# Substitutions at the interface of a minibinder with FAM136A

## The starting design

The starting design was a helical minibinder of 63 residues, modelled with its first and third helices against protein FAM136A from Chloropicon. All structures and outcomes described here came from computational prediction and assessment of the interface, and none was measured.

Target sequence: MTEAQFQQAVNSLQRAVNSVQDALENKLLRKVQKDTFLCSAKCCDTTSTRQDLQQCLSACAQPLMETEQRVKVQFEEFQLRHQRCIQRCQDVAVENLTPSSSERDRERAGEKLRKCAIECCTSYEKQIPQLQKNIMNS

Starting binder sequence: MSSLTEEQRERRLRRRARQLGYIFGYDDDEVEEILKKLNDESGGDDDPDDLWIKFFKYILSQQ

Modelled complex:
């Protein structure tokens, strides 16, 4: 395993995350935002007091707020799971190291860590299509 | 999600950063210098878990 392979895996995962975030913005959030604007426009026609207008507008915004929060939580949970995968890689790699370990033992631990971290990136990249489906279908 | 306090997450960050440094030949002073540099590049407001991930990526890229 080389340094270039880890950087490639990190970049590939980041590109996949960015791509799904862009797709959700364009396919999900933009549609919900449009529905919010249409609902809000009706409030201007159907309410007669400033207080009633504000209450109407707040109700129209609820689906957008809930959708934005759902998307945010899902990506935060995904990122936390990936971070835990990498944390486990480090924990396993240092499991047998001591302050007196040789340079060769440390180099072996580094190779093990790098390989494990690459596998975390590729494994989590493969989960992204299902993450997108889960968010879109909720 | 962590039930740890901010102080506990800071201690975890330092422990893990030093372990990673040991693996790749960085002493504790070098580790602290790199963490400071990375935090400053982000405006000084990084959450400890986010800073650890930045440090991890930096070390594995082998500067």
């Amino acid at each position: 395993m080389t340094e270039a392979q880890f950087q490639q895996a990190v970049n590939s995962l980041q590109r996949a995350v960015n791509s799904v975030q862009d797709a959700l913005e364009n396919k999900l959030l933009r549609k919900v935002q449009k529905d919010t604007f249409l609902c809000s426009a009706k409030c201007c026609d159907t309410t007669s007091t400033r207080q009633d207008l504000q209450q109407c507008l707040s109700a129209c915004a609820q689906p957008l707020m809930e959708t934005e929060q759902r998307v945010k939580v899902q990506f935060e949970e995904f990122q936390l799971r990936h971070q835990r995968c990498i944390q486990r890689c480090q924990d396993v790699a240092v499991e047998n190291l001591t302050p007196s370990s040789s340079e060769r033992d440390r180099e072996r631990a580094g190779e093990k860590l790098r390989k494990c971290a690459i596998e975390c990136c590729t494994s989590y990249e493969k989960q992204i299509p299902q993450l997108q489906k889960n968010i879109m279908n909720s | 999600m962590s039930s740890l306090t901010e102080e506990q997450r800071e201690r975890r960050l330092r422990r893990r950063a030093r372990q990673l440094g040991y693996i790749f030949g960085y002493d504790d002073d070098e580790v602290e210098e790199i963490l400071k540099k990375l935090n400053d590049e982000s405006g000084g407001d990084d959450d400890p878990d986010d800073l650890w991930i930045k440090f991890f990526k930096y070390i594995l890229s082998q500067q």

In binder helix 1, Arg16 formed a salt bridge with target Asp91, and Gln19 a hydrogen bond with target Gln90. Binder Tyr22 reached the target loop at Thr98 and Pro99, while binder Ile23 and Phe24 supplied nonpolar contacts. Helix 3 laid Trp52, Phe56 and Leu60 across a hydrophobic surface comprising target Phe6, Ile86, Leu113 and Ala117. Each mutant was made from, and compared with, the best design up to that point, termed the reference.

## Methionine in place of Ile59, arginine in place of Gln62

Near the binder's C-terminus, Ile59 had no steady target contact and Gln62 only grazed target Glu3. In this mutant, predicted recognition of the target improved, and it became the reference. Met59 brushed target Arg114, which also gained backbone hydrogen bonds with binder Arg62 and Leu60 and packing with binder Phe24. Engaging Arg114 probably helped, although neither substitution was tested alone.

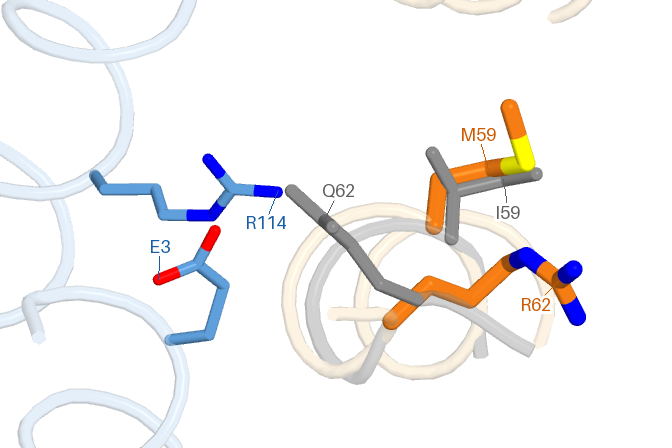
Methionine in place of Ile59 and arginine in place of Gln62, with target Glu3 and Arg114 (old side chains gray, new ones orange, target residues blue). These views use one predicted model apiece and draw its polar contacts as dashes; the text goes by what most predictions agree on, which may be fewer bonds.

## Leucine in place of Ile23, methionine in place of Phe56

Binder Ile23 had rested against target Val94 and Leu97, and binder Phe56 against target Phe6, Ile86, Leu113 and Ala117. Set against the reference, the mutant was predicted to be a far weaker binder. It could not be placed reliably on the target. Both replacements were hydrophobic, suggesting that shape mattered at one or both sites.

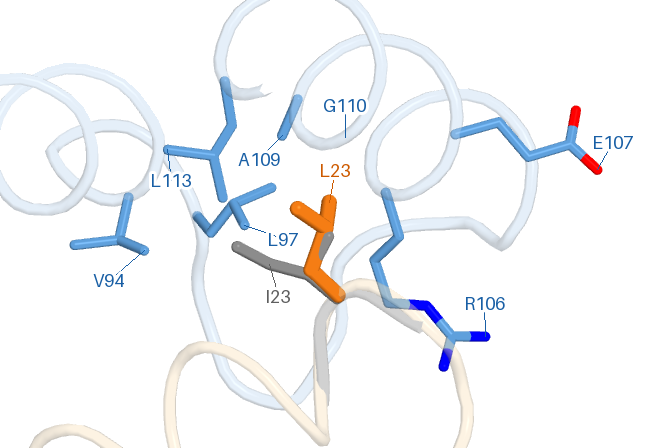
Leucine in place of Ile23, overlaid on the reference pose near target Val94, Leu97 and Ala109.

## Aspartate in place of Ser61

Ser61, late in binder helix 3, had formed a hydrogen bond with target Gln7. Judged against the reference, aspartate conferred greatly diminished predicted binding. No dependable bound arrangement emerged. A negative charge may have been unsuitable here, and aspartate also lacks serine's hydrogen-bond donor.

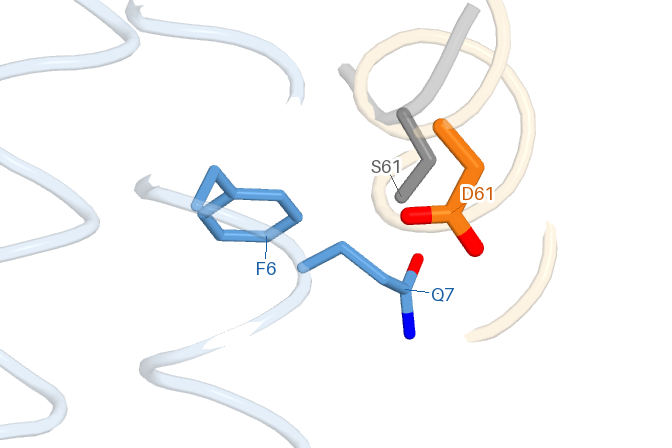
Aspartate in place of Ser61, overlaid on the reference pose beside target Phe6 and Gln7.

## Phenylalanine in place of Lys57

Lys57 of binder helix 3 had lain against target Val10. With phenylalanine, modelled recognition improved over the reference, and the substitution was carried forward. The ring packed against target Phe6 and Ile86, while binder Phe56 gave up its contact with the former and binder Tyr22 gained target Leu97. An aromatic group probably suited this nonpolar patch better than a charged chain.

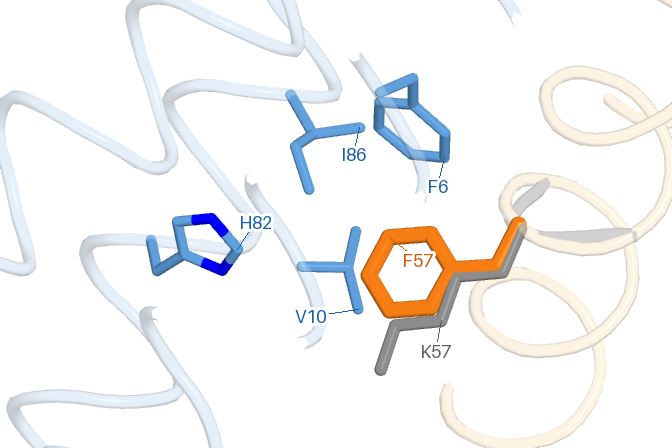
Phenylalanine in place of Lys57, with target Phe6, Val10, His82 and Ile86.

## Aspartate in place of Gln19, methionine in place of Phe24, arginine in place of Asp50

Binder Gln19 had contacted target Gln90 and Val94, and binder Phe24 had covered target Gly110, Leu113 and Arg114. Binder Asp50 had no regular partner. The mutant was computed to bind far more weakly than the reference. Asp19 and Met24 made only marginal contacts, and Arg50 no steady ones. Loss of helix 1 packing and of the hydrogen bond to target Gln90 was the likely cause.

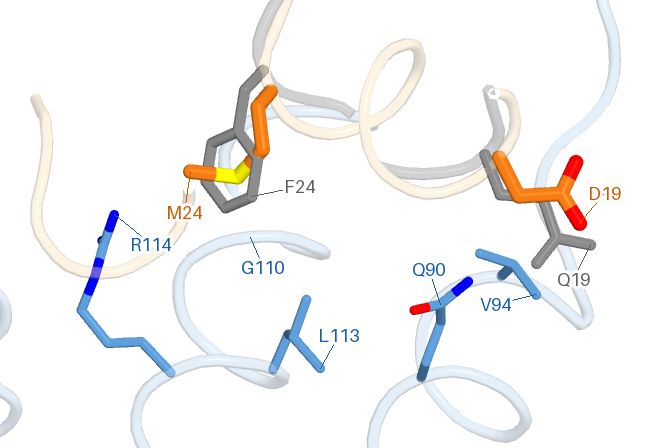
Aspartate in place of Gln19 and methionine in place of Phe24, with target Gln90, Val94, Gly110, Leu113 and Arg114.

## Asparagine in place of Ser3 and Gln63, valine in place of Leu20

Binder Ser3 had made no steady contact, whereas binder Leu20 and Gln63 had touched target Gln90 and Glu3, respectively. The substitutions conferred essentially no change in predicted binding and were not retained. Val20 preserved the packing against target Gln90. A backbone hydrogen bond with target Arg114 passed from binder Arg62 to Asn63, and helix 3 gained packing as binder Phe24 lost some, so the changes may have cancelled.

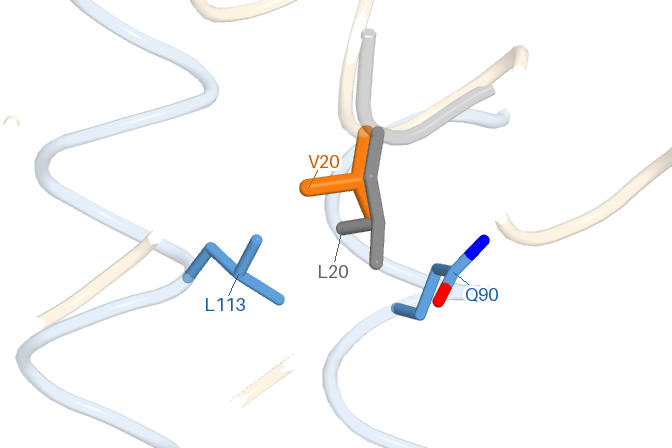
Valine in place of Leu20, with target Gln90 and Leu113.

## Alanine in place of Glu33

Glu33, in binder helix 2, had no persistent contact with the target. In the alanine mutant, predicted recognition about equalled that of the reference, which was kept. Alanine likewise found no partner, consistent with a position outside the interface.

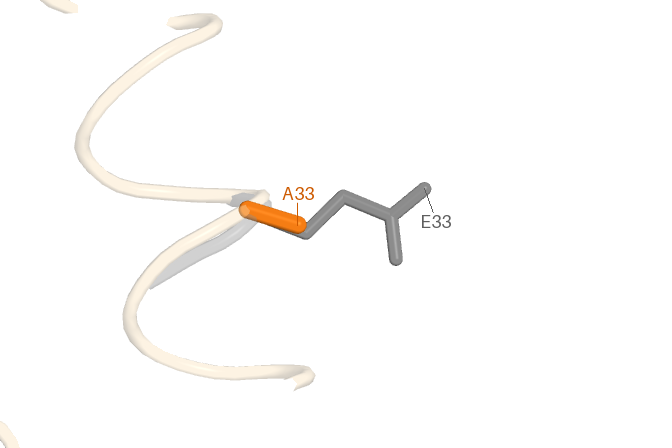
Alanine in place of Glu33, with no target residue near enough to be drawn.

## Arginine in place of Ser61

This substitution replaced the small binder side chain that had hydrogen-bonded to target Gln7. Set against the reference, the mutant was a weaker binder in the prediction. Arginine kept a hydrogen bond to target Gln7 and packed against target Phe6, but binder Phe57 lost target Ile86, and binder Phe24 and Leu60 lost interactions with target Arg114. Its bulk may have shifted the surrounding interface.

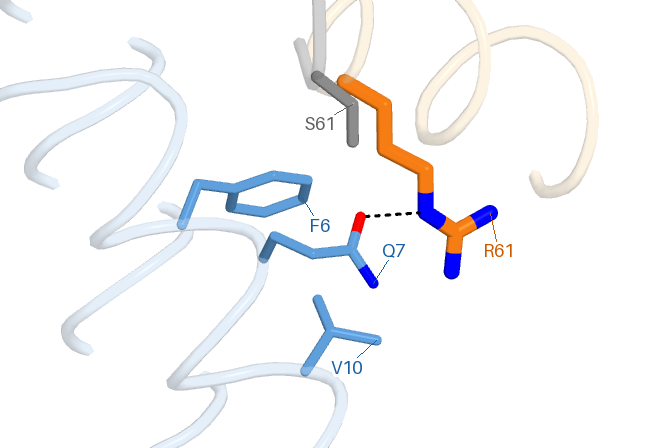
Arginine in place of Ser61, with target Phe6, Gln7 and Val10.

## Aspartate in place of Tyr22, methionine in place of Phe56, glycine in place of Arg62

Binder Tyr22 had packed along the target loop, hydrogen-bonding to its backbone at Thr98, Pro99 and Ser101. Binder Phe56 had covered target Ile86, Leu113 and Ala117, and binder Arg62 had shared a backbone hydrogen bond with target Arg114. Together, the substitutions conferred sharply diminished computed binding. Asp22 formed a salt bridge with target Arg106, Met56 met target Ile86, Gln90 and Leu113, and Gly62 skimmed target Glu3. The new ion pair apparently could not offset the combined losses, including the loop contacts.

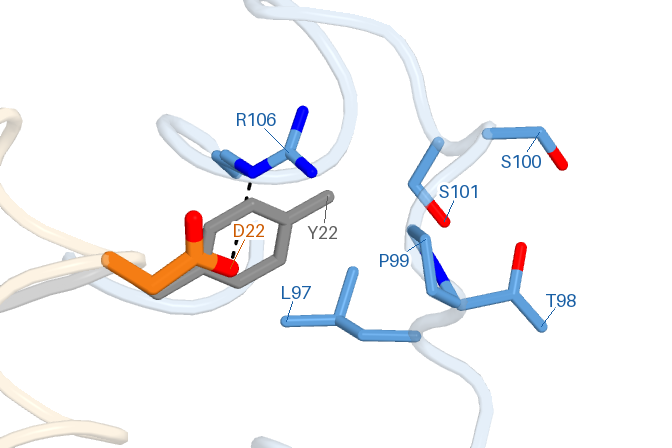
Aspartate in place of Tyr22, with target Leu97 through Ser101 and Arg106.

## Leucine in place of Gln19

Binder Gln19 had combined a hydrogen bond to target Gln90 with packing against target Val94. In the leucine mutant, predicted recognition was far poorer than in the reference. Leucine scarcely reached either partner, and binder Leu20 and Phe57 also lost packing. The glutamine amide, whose hydrogen bonding leucine cannot reproduce, probably helped to seat helix 1.

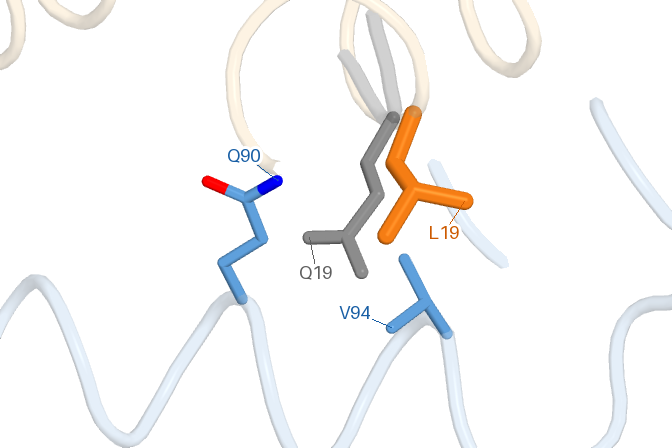
Leucine in place of Gln19, with target Gln90 and Val94.

## Tyrosine in place of Asp50

Asp50, early in binder helix 3, had not engaged the target consistently. The tyrosine mutant was modelled as a roughly equivalent binder, and the reference stood. The ring made no lasting contact either, which likely explained the tolerance.

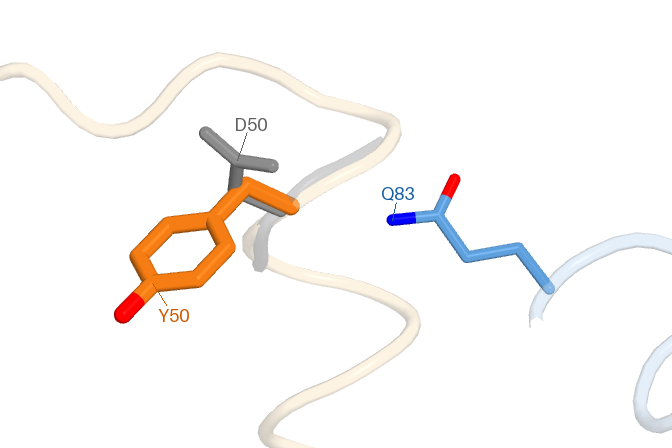
Tyrosine in place of Asp50, with target Gln83.

## Leucine in place of Gln19, lysine in place of Met59, glutamate in place of Gln63

In the binder, Gln19 had engaged target Gln90 and Val94, Met59 had brushed target Arg114, and Gln63 had rested on target Glu3. Judged against the reference, the combination conferred much diminished predicted binding. Its position on the target was uncertain. Leu19 alone had already been very damaging, and like charges near target Arg114 and Glu3 may have added repulsion.

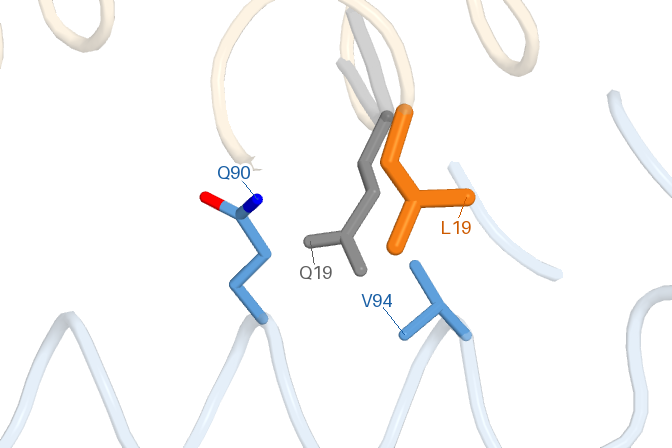
Leucine in place of Gln19, overlaid on the reference pose beside target Gln90 and Val94.

## Tyrosine in place of Phe24

The ring of binder Phe24 had lain over target Gly110, Leu113 and Arg114. With tyrosine, computed recognition was far poorer than in the reference. The prediction yielded no trustworthy complex. Glycine permits a close approach to a helix, so there may have been neither room nor a polar partner for the added hydroxyl.

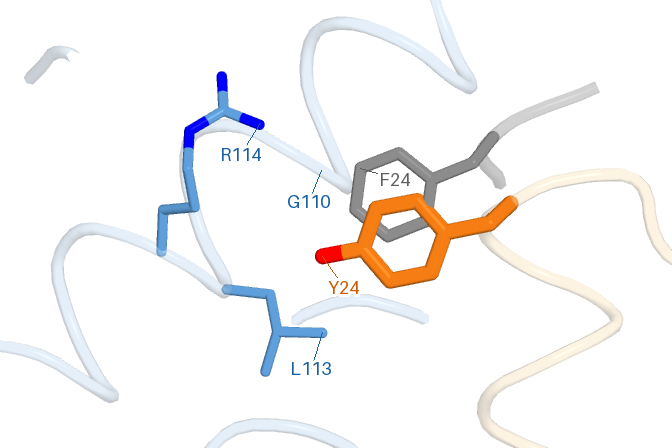
Tyrosine in place of Phe24, overlaid on the reference pose with target Gly110, Leu113 and Arg114.

## Valine in place of Phe56, alanine in place of Ser61

Binder Phe56 had spanned target Ile86, Leu113 and Ala117, while binder Ser61 had hydrogen-bonded to target Gln7. The mutant was predicted to be a weaker binder than the reference. Both smaller residues made only glancing contacts, and binder Phe24 lost target Leu113 and Arg114. Reduced packing and the missing hydroxyl could each have contributed.

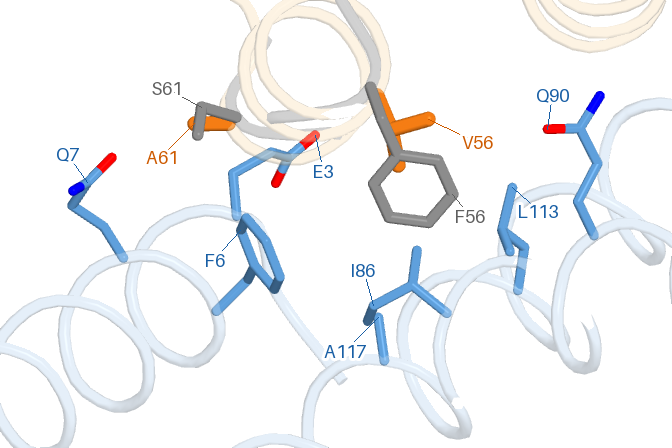
Valine in place of Phe56 and alanine in place of Ser61, with target residues including Gln7, Ile86, Leu113 and Ala117.

## Glutamate in place of Leu20, isoleucine in place of Phe57, valine in place of Leu60

In the binder, Leu20 had touched target Gln90, Phe57 had met target Phe6 and Ile86, and Leu60 had bridged target Phe6, Leu113 and Arg114. These substitutions conferred greatly diminished binding in the model. No reliable placement was found, so contacts could not identify the cause. Shrinking two hydrophobic residues while adding a charge plausibly undermined the packing.

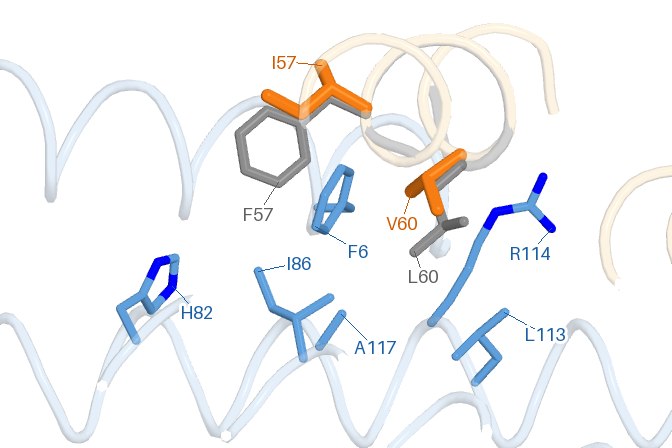
Isoleucine in place of Phe57 and valine in place of Leu60, overlaid on the reference pose near target Phe6, Ile86, Leu113 and Arg114.

## Methionine in place of Phe56

Here binder Phe56, which had packed against target Ile86, Leu113 and Ala117, was changed alone. Predicted recognition was far poorer than in the reference. Of those partners, methionine retained only Ile86, with which binder Trp52 lost contact. A flexible, unbranched chain seemed to fill this site poorly, which may also have affected the earlier mutants containing it.

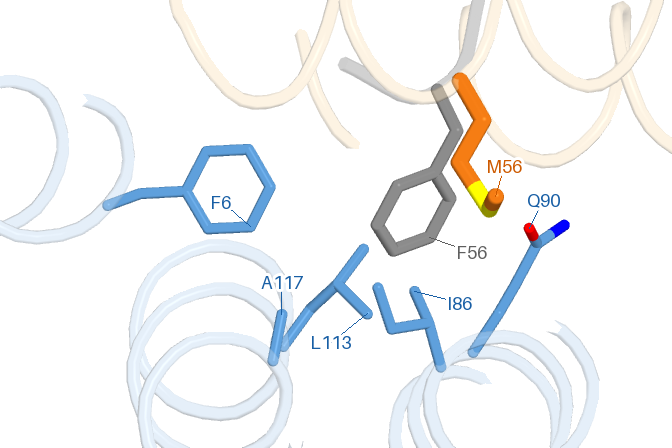
Methionine in place of Phe56, with target Phe6, Ile86, Gln90, Leu113 and Ala117.

## Glutamine in place of Asp50, valine in place of Ile53, isoleucine in place of Phe56

Along binder helix 3, Asp50 had lacked a steady partner, Ile53 had touched target Gln83, and Phe56 had covered target Ile86, Leu113 and Ala117. The mutant was predicted to be a stronger binder and became the reference. Gln50 grazed target Gln83, Val53 reached target Gln83, Ile86 and Gln87, and Ile56 held target Ile86 and Leu113. Binder Asp49 gained a backbone hydrogen bond with target Gln87, and binder Arg16 regained its salt bridge to target Asp91. The smaller branched residues may together have let the helix settle closer, but no substitution could be credited individually.

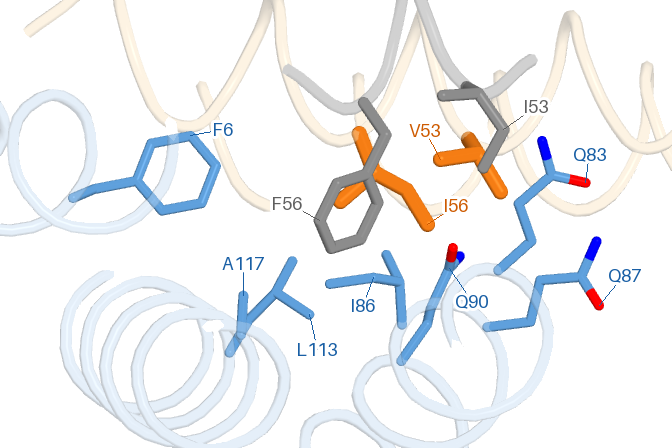
Valine in place of Ile53 and isoleucine in place of Phe56, with target residues including Gln83, Ile86, Gln87 and Leu113.

## Arginine in place of Gln63

The binder's terminal Gln63 had made only slight contact with target Glu3. Judged against the reference, arginine conferred no appreciable change in predicted binding and was not adopted. It too merely brushed target Glu3, and binder Ile56 lost target Leu113. The chain end may have been too mobile to sustain a salt bridge.

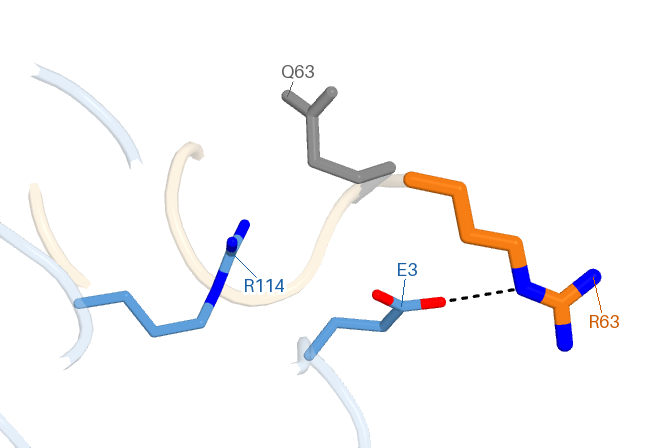
Arginine in place of Gln63, with target Glu3 and Arg114.

## The final design and the preferences of the target

The best design combined Met59 and Arg62, then Phe57, and finally Gln50, Val53 and Ile56. It was predicted to bind far better than the starting design, with a confidently modelled interface.

Final binder sequence: MSSLTEEQRERRLRRRARQLGYIFGYDDDEVEEILKKLNDESGGDDDPDQLWVKFIFYMLSRQ

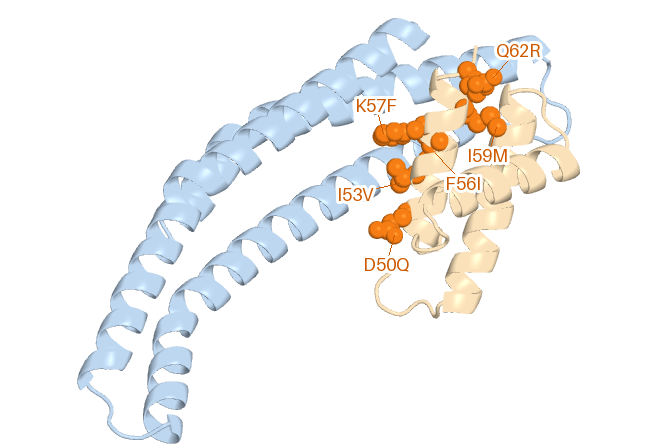
The final complex, with the target pale blue, the binder pale orange and side chains that differ from the start as orange spheres.

On binder helix 1, the predictions favored glutamine at position 19 to hydrogen-bond with target Gln90, and phenylalanine at 24 over target Gly110. Binder Tyr22 along the target loop and Ile23 against target Leu97 also appeared worth preserving, although they were changed only in combination. Binder Arg16, which paired with target Asp91, and binder Trp52, against target Gln87 and Gln90, were never varied.

On helix 3, the predictions favored closely fitted hydrophobic residues against target Phe6, Val10, Ile86 and Leu113. These were phenylalanine at 57, the retained leucine at 60, and phenylalanine at 56 or, alongside Val53 and Gln50, isoleucine. A small hydroxyl side chain at 61 suited target Gln7, and backbone hydrogen bonding with target Arg114 accompanied improvement.

The predictions disfavored leucine at binder position 19, tyrosine at 24, methionine at 56, and aspartate or arginine at 61, whereas single substitutions at 33, 50 and 63 made little difference. Within the modelled interface, chemical similarity was a poor guide unless the side chain also fitted the site.